# Reading a minibinder interface, side chain by side chain

The target is a DUF3800 domain-containing protein from Dyadobacter.

Target sequence: MSVSSYDTIRVSADAYGDSFAGIEILDSHKFYSEGKNGKFELRTFITRVKDDPEKGLFNLGFGAWDEVRQIVDDRLRTRNDDMKQILGTVAAIALDFLKKYPVAHLYAEGSTFARTRLYQREISKILEELPIDLQLHGLIRKEDIGFIEFRKGIHFDGFLLSVRNS

Starting minibinder: DDDDDDDDDEDDADFFRVRLIKRWIRIIYRFYKFRLREQGESPEDLKEFKRDFLKDVKRLLDRYFDSDSVKEELIEFLEKLIEQ

Folding the sequences together gives this model.
Amino acid sequence: MSVSSYDTIRVSADAYGDSFAGIEILDSHKFYSEGKNGKFELRTFITRVKDDPEKGLFNLGFGAWDEVRQIVDDRLRTRNDDMKQILGTVAAIALDFLKKYPVAHLYAEGSTFARTRLYQREISKILEELPIDLQLHGLIRKEDIGFIEFRKGIHFDGFLLSVRNS
Amino acid sequence: DDDDDDDDDEDDADFFRVRLIKRWIRIIYRFYKFRLREQGESPEDLKEFKRDFLKDVKRLLDRYFDSDSVKEELIEFLEKLIEQ
């Protein structure tokens, strides 16, 4: 991956206790955004619904860690002008997860319309660098269209990454 | 839509949990429809999927939520989602 990224540190799922009934945390990492607006600890979460019979669907999210409240804020913006590096870091985590769990489908969407647009812009830049055995779909919520193969020029509401034919 | 993320309630913890579960229900529903479509779904397969999905989610809600009013709200949301 030619996209710049931050170094990450794994965080044990045990650190989160029983924060969400019915949701299991499979993977979490932390890293730091540091710039003009200060230093922010960011954390990623790959989660699934407990007892989901299909076991193959996971959600990837991230946000700023609130040390005092012990929660993640997925709407906070650091404004350190490093969104490309942040998303490159999240993408690397996603790719590593799929190497470990090749049957997984990894879903992500932005917490806001604007963040989803940023995700799509960065995804479009790395699309040709995506390993050939991976497949990317975009979600179109309108008219209940659902997931279709990712294409430039279409505004998607979310993104699904998987190993081809999984 | 995204201008008042959810209904305005006094209990922030329950409100937040309900919002997250609704989001997850939507994603799971759309993902399973996508998987079914990849396998060459028939109209009959889709009807069966919707019935089974409703049943399975109700079972999960009963397992993880104690409040009857919260469960009723989530079931109503689920039923509206499936009608689409």

All structures and effects described here are a model's predictions, plausible but unverified by measurement.

## The loops around target F20 and D52

The first candidate changes the binder's R to D at position 35 and Y to K at position 64. Checked in silico, it looks like a large downgrade. On helix 1, R35 only grazes the target, while Y64 on helix 2 rests against target G22 and hydrogen-bonds to target D51. The mutant cannot be placed reliably, so no new contacts explain the loss. The starting design remains the incumbent, the best so far.

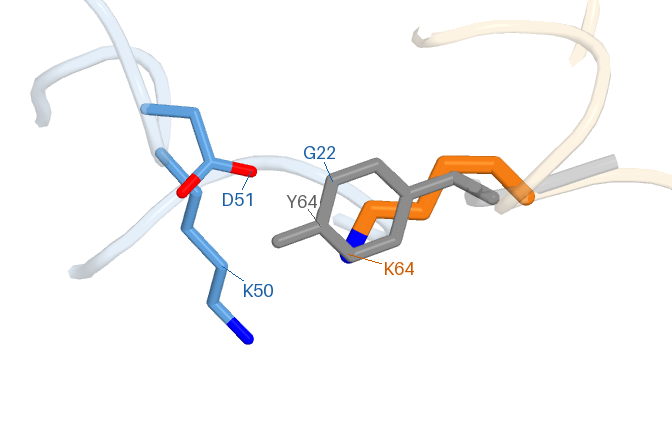
Y to K at position 64 near target G22, K50 and D51, with the old side chain gray, the new one orange and target residues blue. In every panel, a dashed line is a polar contact in that particular model; only those that persist from model to model count as bonds in the text.

Following F to T at position 16 and Y to M at position 32, predicted binding is about unchanged. T16 lets go of target F20, and M32 still touches target E54 but loses the hydrogen bonds to its backbone and to target D52. New packing nearby may compensate. The incumbent stays.

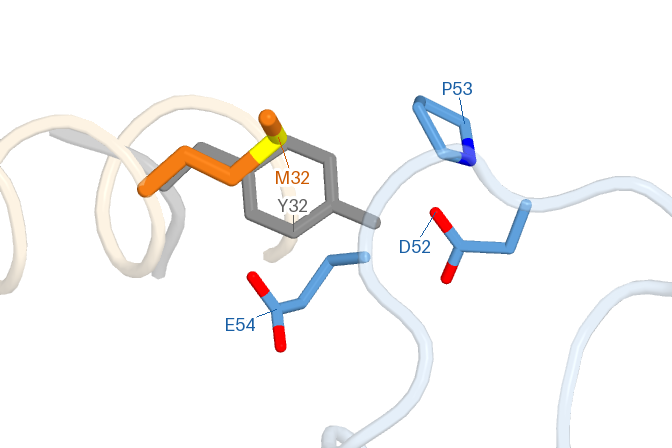
Y to M at position 32 beside target D52, P53 and E54.

## Helix 1 across the target's strands

The predicted effect of R to F at position 30 and F to Y at position 31 is a large improvement. R30 holds a positive charge near target R141; F30 removes that repulsion and extends the packing to target K142 and G146. Y31 keeps a ring against target L57, H105 and L160 and adds a hydrogen bond to the histidine. Either change could account for the gain, and both enter the new incumbent.

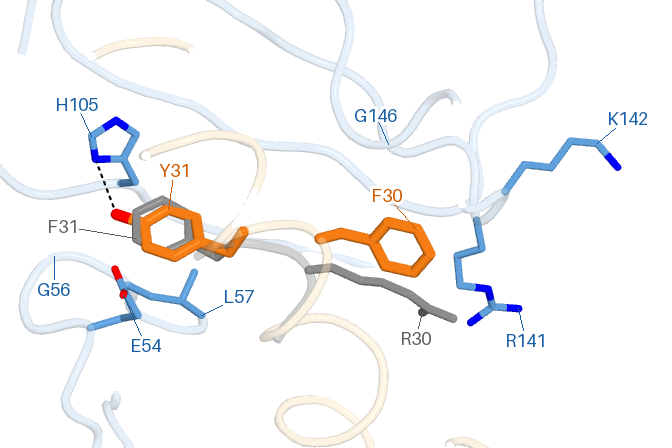
R to F at position 30 and F to Y at position 31, with target L57, H105, R141 and K142.

Once I to R at position 21 and I to L at position 27 are introduced, the binder is modelled as neither tighter nor weaker. R21 still meets target I23 and adds a hydrogen bond to the backbone of target A21. L27, like its isomer, lies against target L57 and Y107. The extra bond brings no evident benefit, and neither mutation is kept.

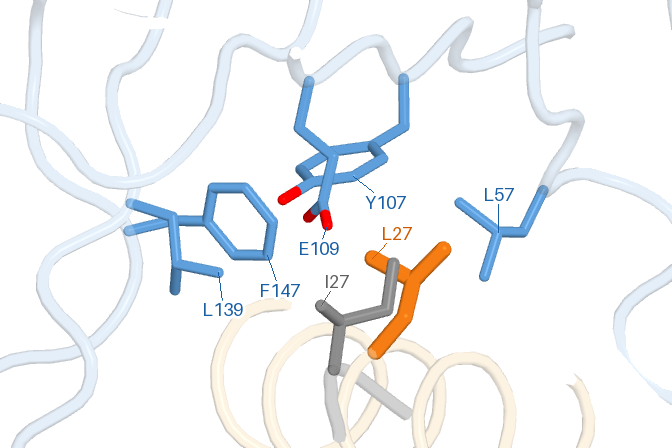
I to L at position 27 beside target L57 and Y107.

Benchmarked against the incumbent, the candidate with L to Q at position 20 and F to W at position 34 ranks higher for predicted binding. Position 20 only skims the target in either form. W34 retains target H137 and F147 and also reaches target H105 and L160, so its larger ring is the likelier contributor, though it is not tested alone. Both mutations carry forward.

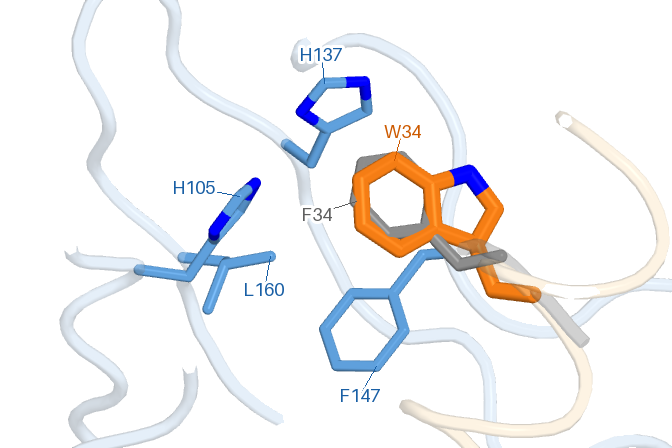
F to W at position 34 among target H105, H137, F147 and L160.

W to Q at position 24 with I to L at position 28 looks like an upgrade in silico. W24 spreads over a broad patch that includes target T47 and N59, and the smaller Q24 hydrogen-bonds to those polar residues. L28 keeps target V49 and gains target L57. Better polar matching, a better aliphatic fit or both may outweigh the lost bulk. This candidate becomes the incumbent.

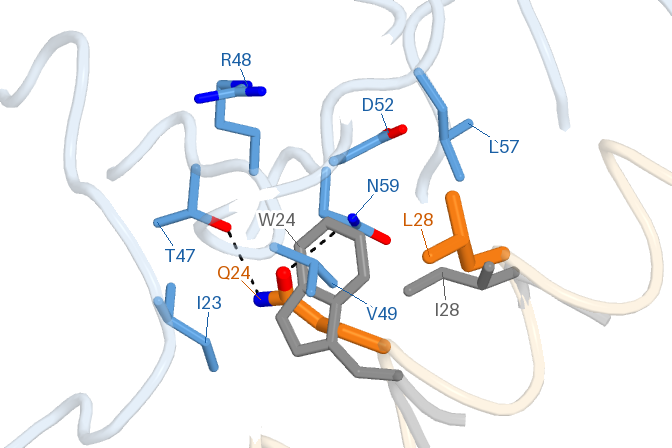
W to Q at position 24 and I to L at position 28, with target T47, V49, L57 and N59.

Following I to T at position 27 and D to N at position 56, the complex shows much the same computed binding. The smaller, more polar T27 still reaches target L57 and Y107, and position 56 on helix 2 has no lasting target contact either way. The incumbent stands.

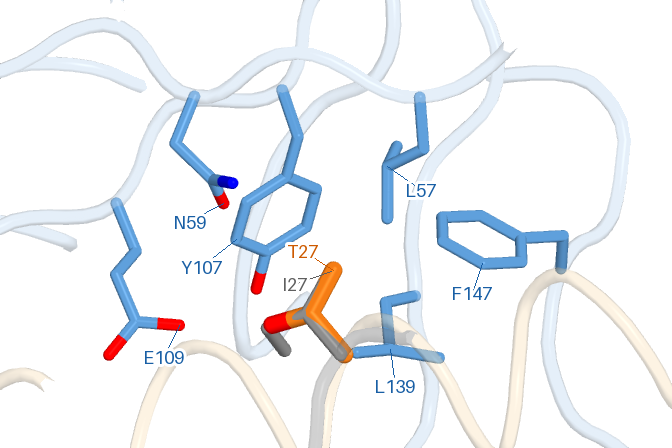
I to T at position 27 near target L57, N59 and Y107.

Judged against the incumbent, the effect of L to I at position 28 and Y to F at position 31 is a reduction in predicted binding. Both reversions preserve hydrophobic contact, but F31 lacks the hydroxyl that bonds to target H105, and binder Q24 loses its bond to target N59. These polar losses may explain the drop. The reversions are discarded.

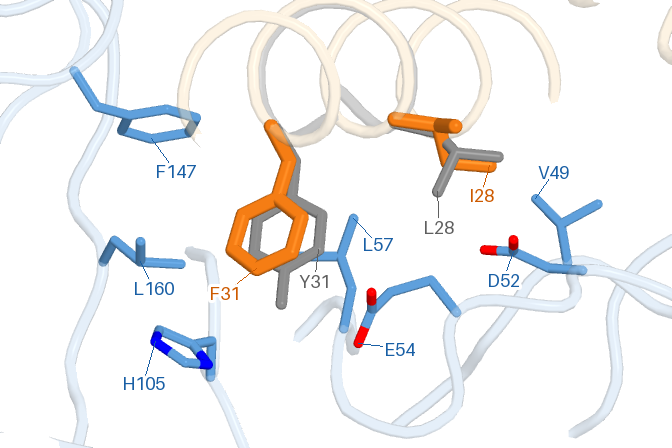
L to I at position 28 and Y to F at position 31, with target V49, L57 and H105.

## The charged loops around target R141 and E54

With F to D at position 30 and D to N at position 56, the binder is expected to be neither tighter nor weaker. D30 trades the ring's broad packing for a salt bridge with target R141, while N56 stays out of contact. Charge pairing apparently can substitute for packing here. The incumbent is retained.

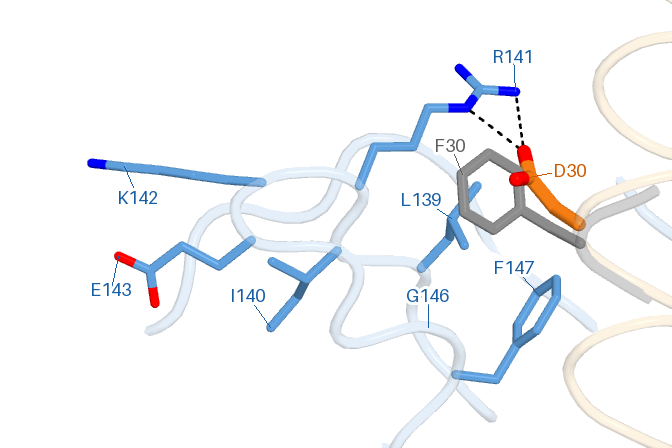
F to D at position 30 beside target L139, R141 and F147.

The candidate with A to K at position 13 and Y to K at position 32 ranks level with the incumbent for predicted binding. K13 merely brushes target R69. K32 replaces tyrosine's packing and hydrogen bond with salt bridges to target D52 and E54, seemingly an even trade on this acidic loop. Neither is adopted.

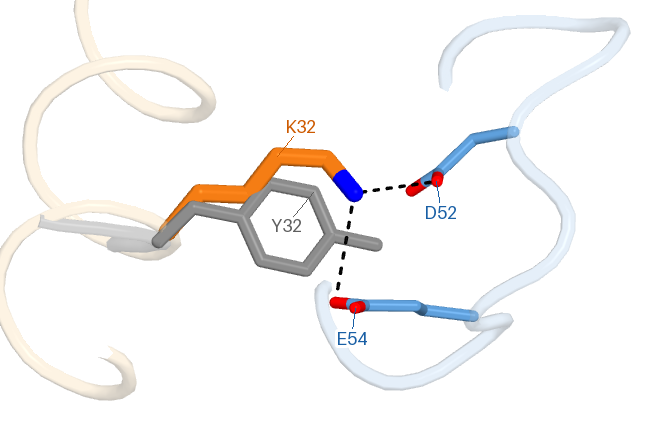
Y to K at position 32 with target D52 and E54.

Checked in silico, F to D at position 30 with D to E at position 68 looks like a wash. D30 again pairs with target R141, this time also keeping contact with target L139. Position 68 on helix 3 does not engage the target before or after, and the incumbent holds.

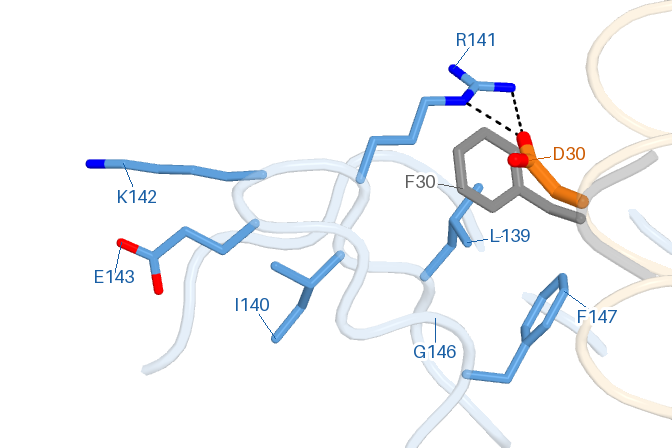
F to D at position 30 near target L139, R141 and E143.

Following R to Q at position 17 and F to E at position 30, modelled binding is essentially unchanged. Q17 gives up target A21 but hydrogen-bonds to the backbone of target S19. E30 touches target L139, forms no salt bridge and sits near the like charge of target D144. Such tolerance suggests that the earlier gain owes more to removing R30 or adding Y31 than to the F30 ring. The incumbent stays.

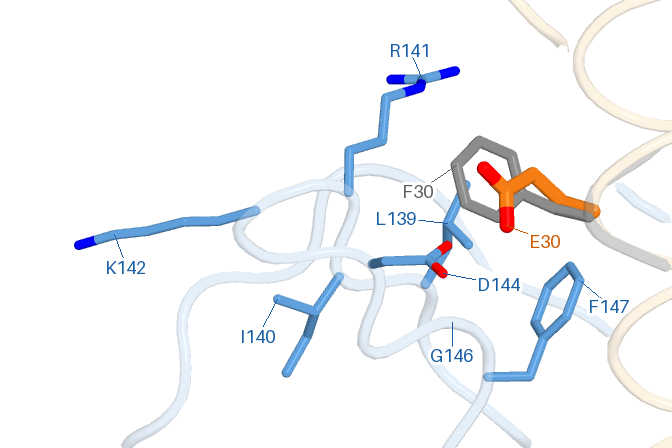
F to E at position 30 near target L139, R141 and D144.

## The surfaces at target F147 and K50

The computed effect of F to M at position 30 and W to E at position 34 is reduced binding. M30 only skims the surface F30 covers, and E34 keeps target F147 but loses target H105, H137 and L160. Since position 30 tolerates other replacements, swapping a large ring for a charge at 34 is the likelier cause. Both are set aside.

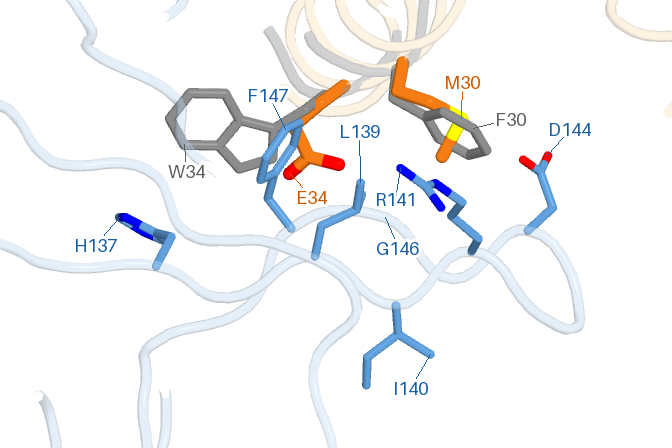
F to M at position 30 and W to E at position 34, with target H137, L139 and F147.

Once R to E at position 37 and L to G at position 60 are introduced, the binder is predicted to be weaker. E37 loses arginine's light contact with target E143 and D144, which may repel it. G60 gives up leucine's contact with target K50, and glycine may also loosen helix 2. The incumbent is unchanged.

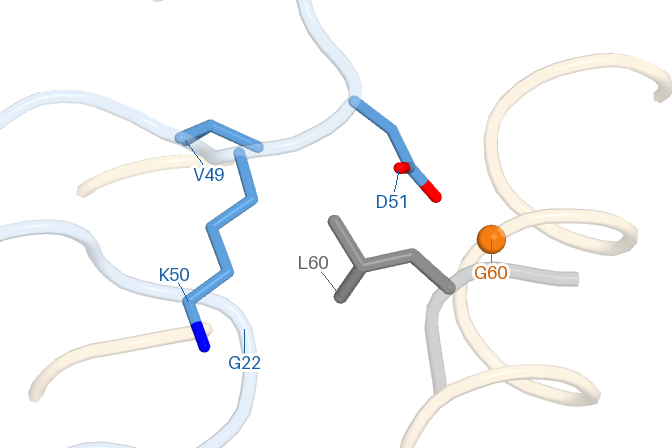
L to G at position 60 near target V49, K50 and D51.

## Target Y107, H105 and D51

Against the incumbent, the candidate with I to R at position 27 and Y to R at position 32 ranks about equally for predicted binding. R27 leaves target L57 but keeps target Y107, adding a hydrogen bond to target N59 and a salt bridge to target E109. R32 forms a salt bridge with target D52 in place of tyrosine's hydrogen bond. Acidic partners probably accommodate both arginines, but neither is kept.

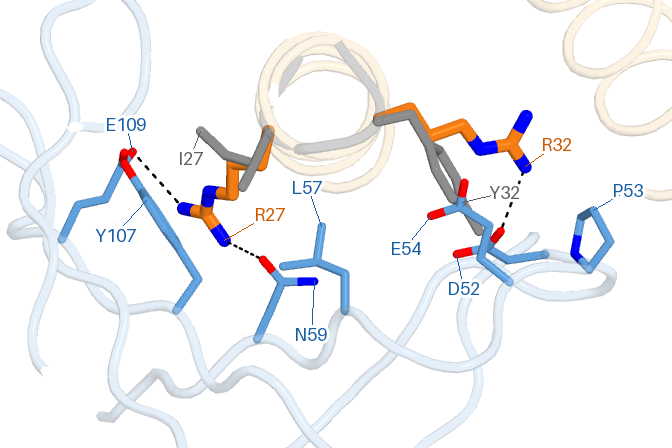
I to R at position 27 and Y to R at position 32, with target D52, N59, Y107 and E109.

Y to K at position 31 with Q to N at position 84 looks like a downgrade in silico. K31 still lies along target L57 and H105, but without the ring or its hydrogen bond. The terminal N84 loses glutamine's contact with target E143, and binder Q24 parts from target N59, so the cost may be shared. The incumbent remains.

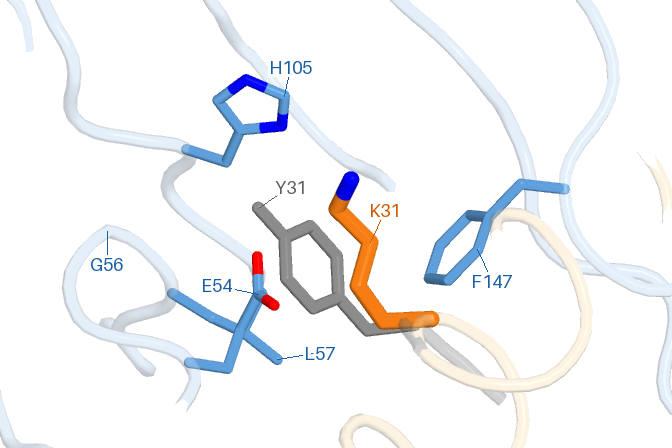
Y to K at position 31 beside target G56, L57 and H105.

Following F to L at position 16 and Y to S at position 31, the complex shows greatly impaired predicted binding. L16 shifts from target S19 and F20 to target I71. S31 has a hydroxyl but seems too short to bond to target H105, and it hardly reaches target L57. An earlier replacement of F16 is tolerated, which points toward position 31. Neither mutation survives.

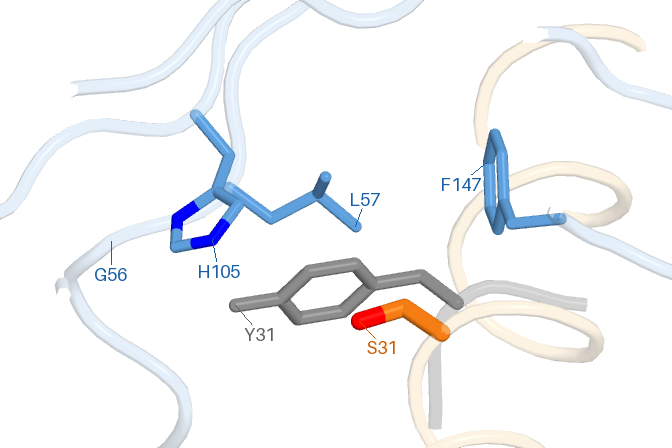
Y to S at position 31 near target L57, H105 and F147.

The modelled effect of I to M at position 27 and Y to R at position 64 is a large reduction in binding. M27 keeps isoleucine's partners and adds target F58 and N59. R64 still touches target G22 but loses target K50 and the hydrogen bond to target D51, forming no salt bridge in return. Given the tolerance at position 27, losing Y64 is the more plausible cause. The incumbent stands.

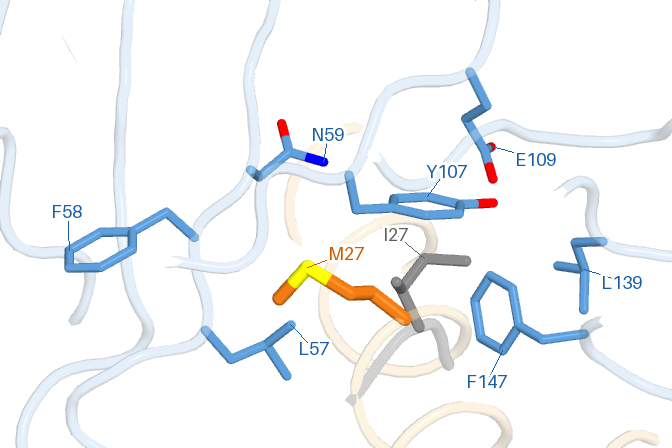
I to M at position 27 among target L57, F58, N59 and Y107.

## The interface as a whole

The best design carries Q20, Q24, L28, F30, Y31 and W34 as its mutations, and is predicted to bind far better than the start.

Final sequence: DDDDDDDDDEDDADFFRVRQIKRQIRILYFYYKWRLREQGESPEDLKEFKRDFLKDVKRLLDRYFDSDSVKEELIEFLEKLIEQ

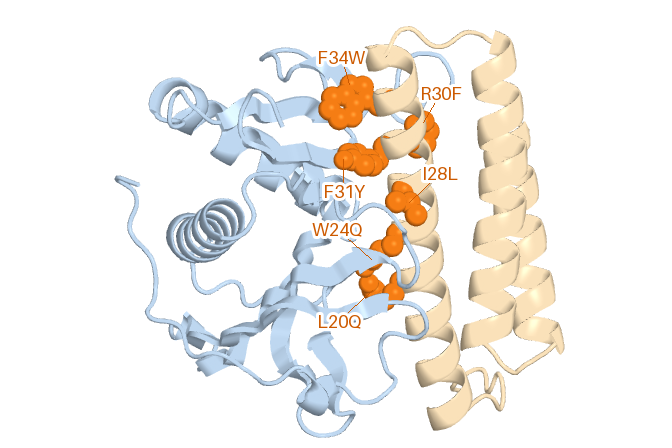
The final complex, with the target pale blue, the binder pale orange and side chains that differ from the start as orange spheres.

The predictions favor a helix that lays aromatic side chains on the target's strands: tyrosine at binder position 31, covering target L57 and bonding to target H105, and tryptophan at 34, spanning target H137, F147 and L160. They also favor glutamine at 24, facing target T47 and N59, together with leucine at 28, and a second helix that presents Y64 to target G22 and D51. Because mutations come in pairs, each assignment is an inference.

Binder positions 27 and 32 accept both hydrophobic and basic side chains, and position 30 accepts phenylalanine or an acid. The predictions argue against arginine at 30 beside target R141, against replacing Y31, W34 or Y64 with charged residues, against shrinking Y31, and against combining an acid at 37 with glycine at 60.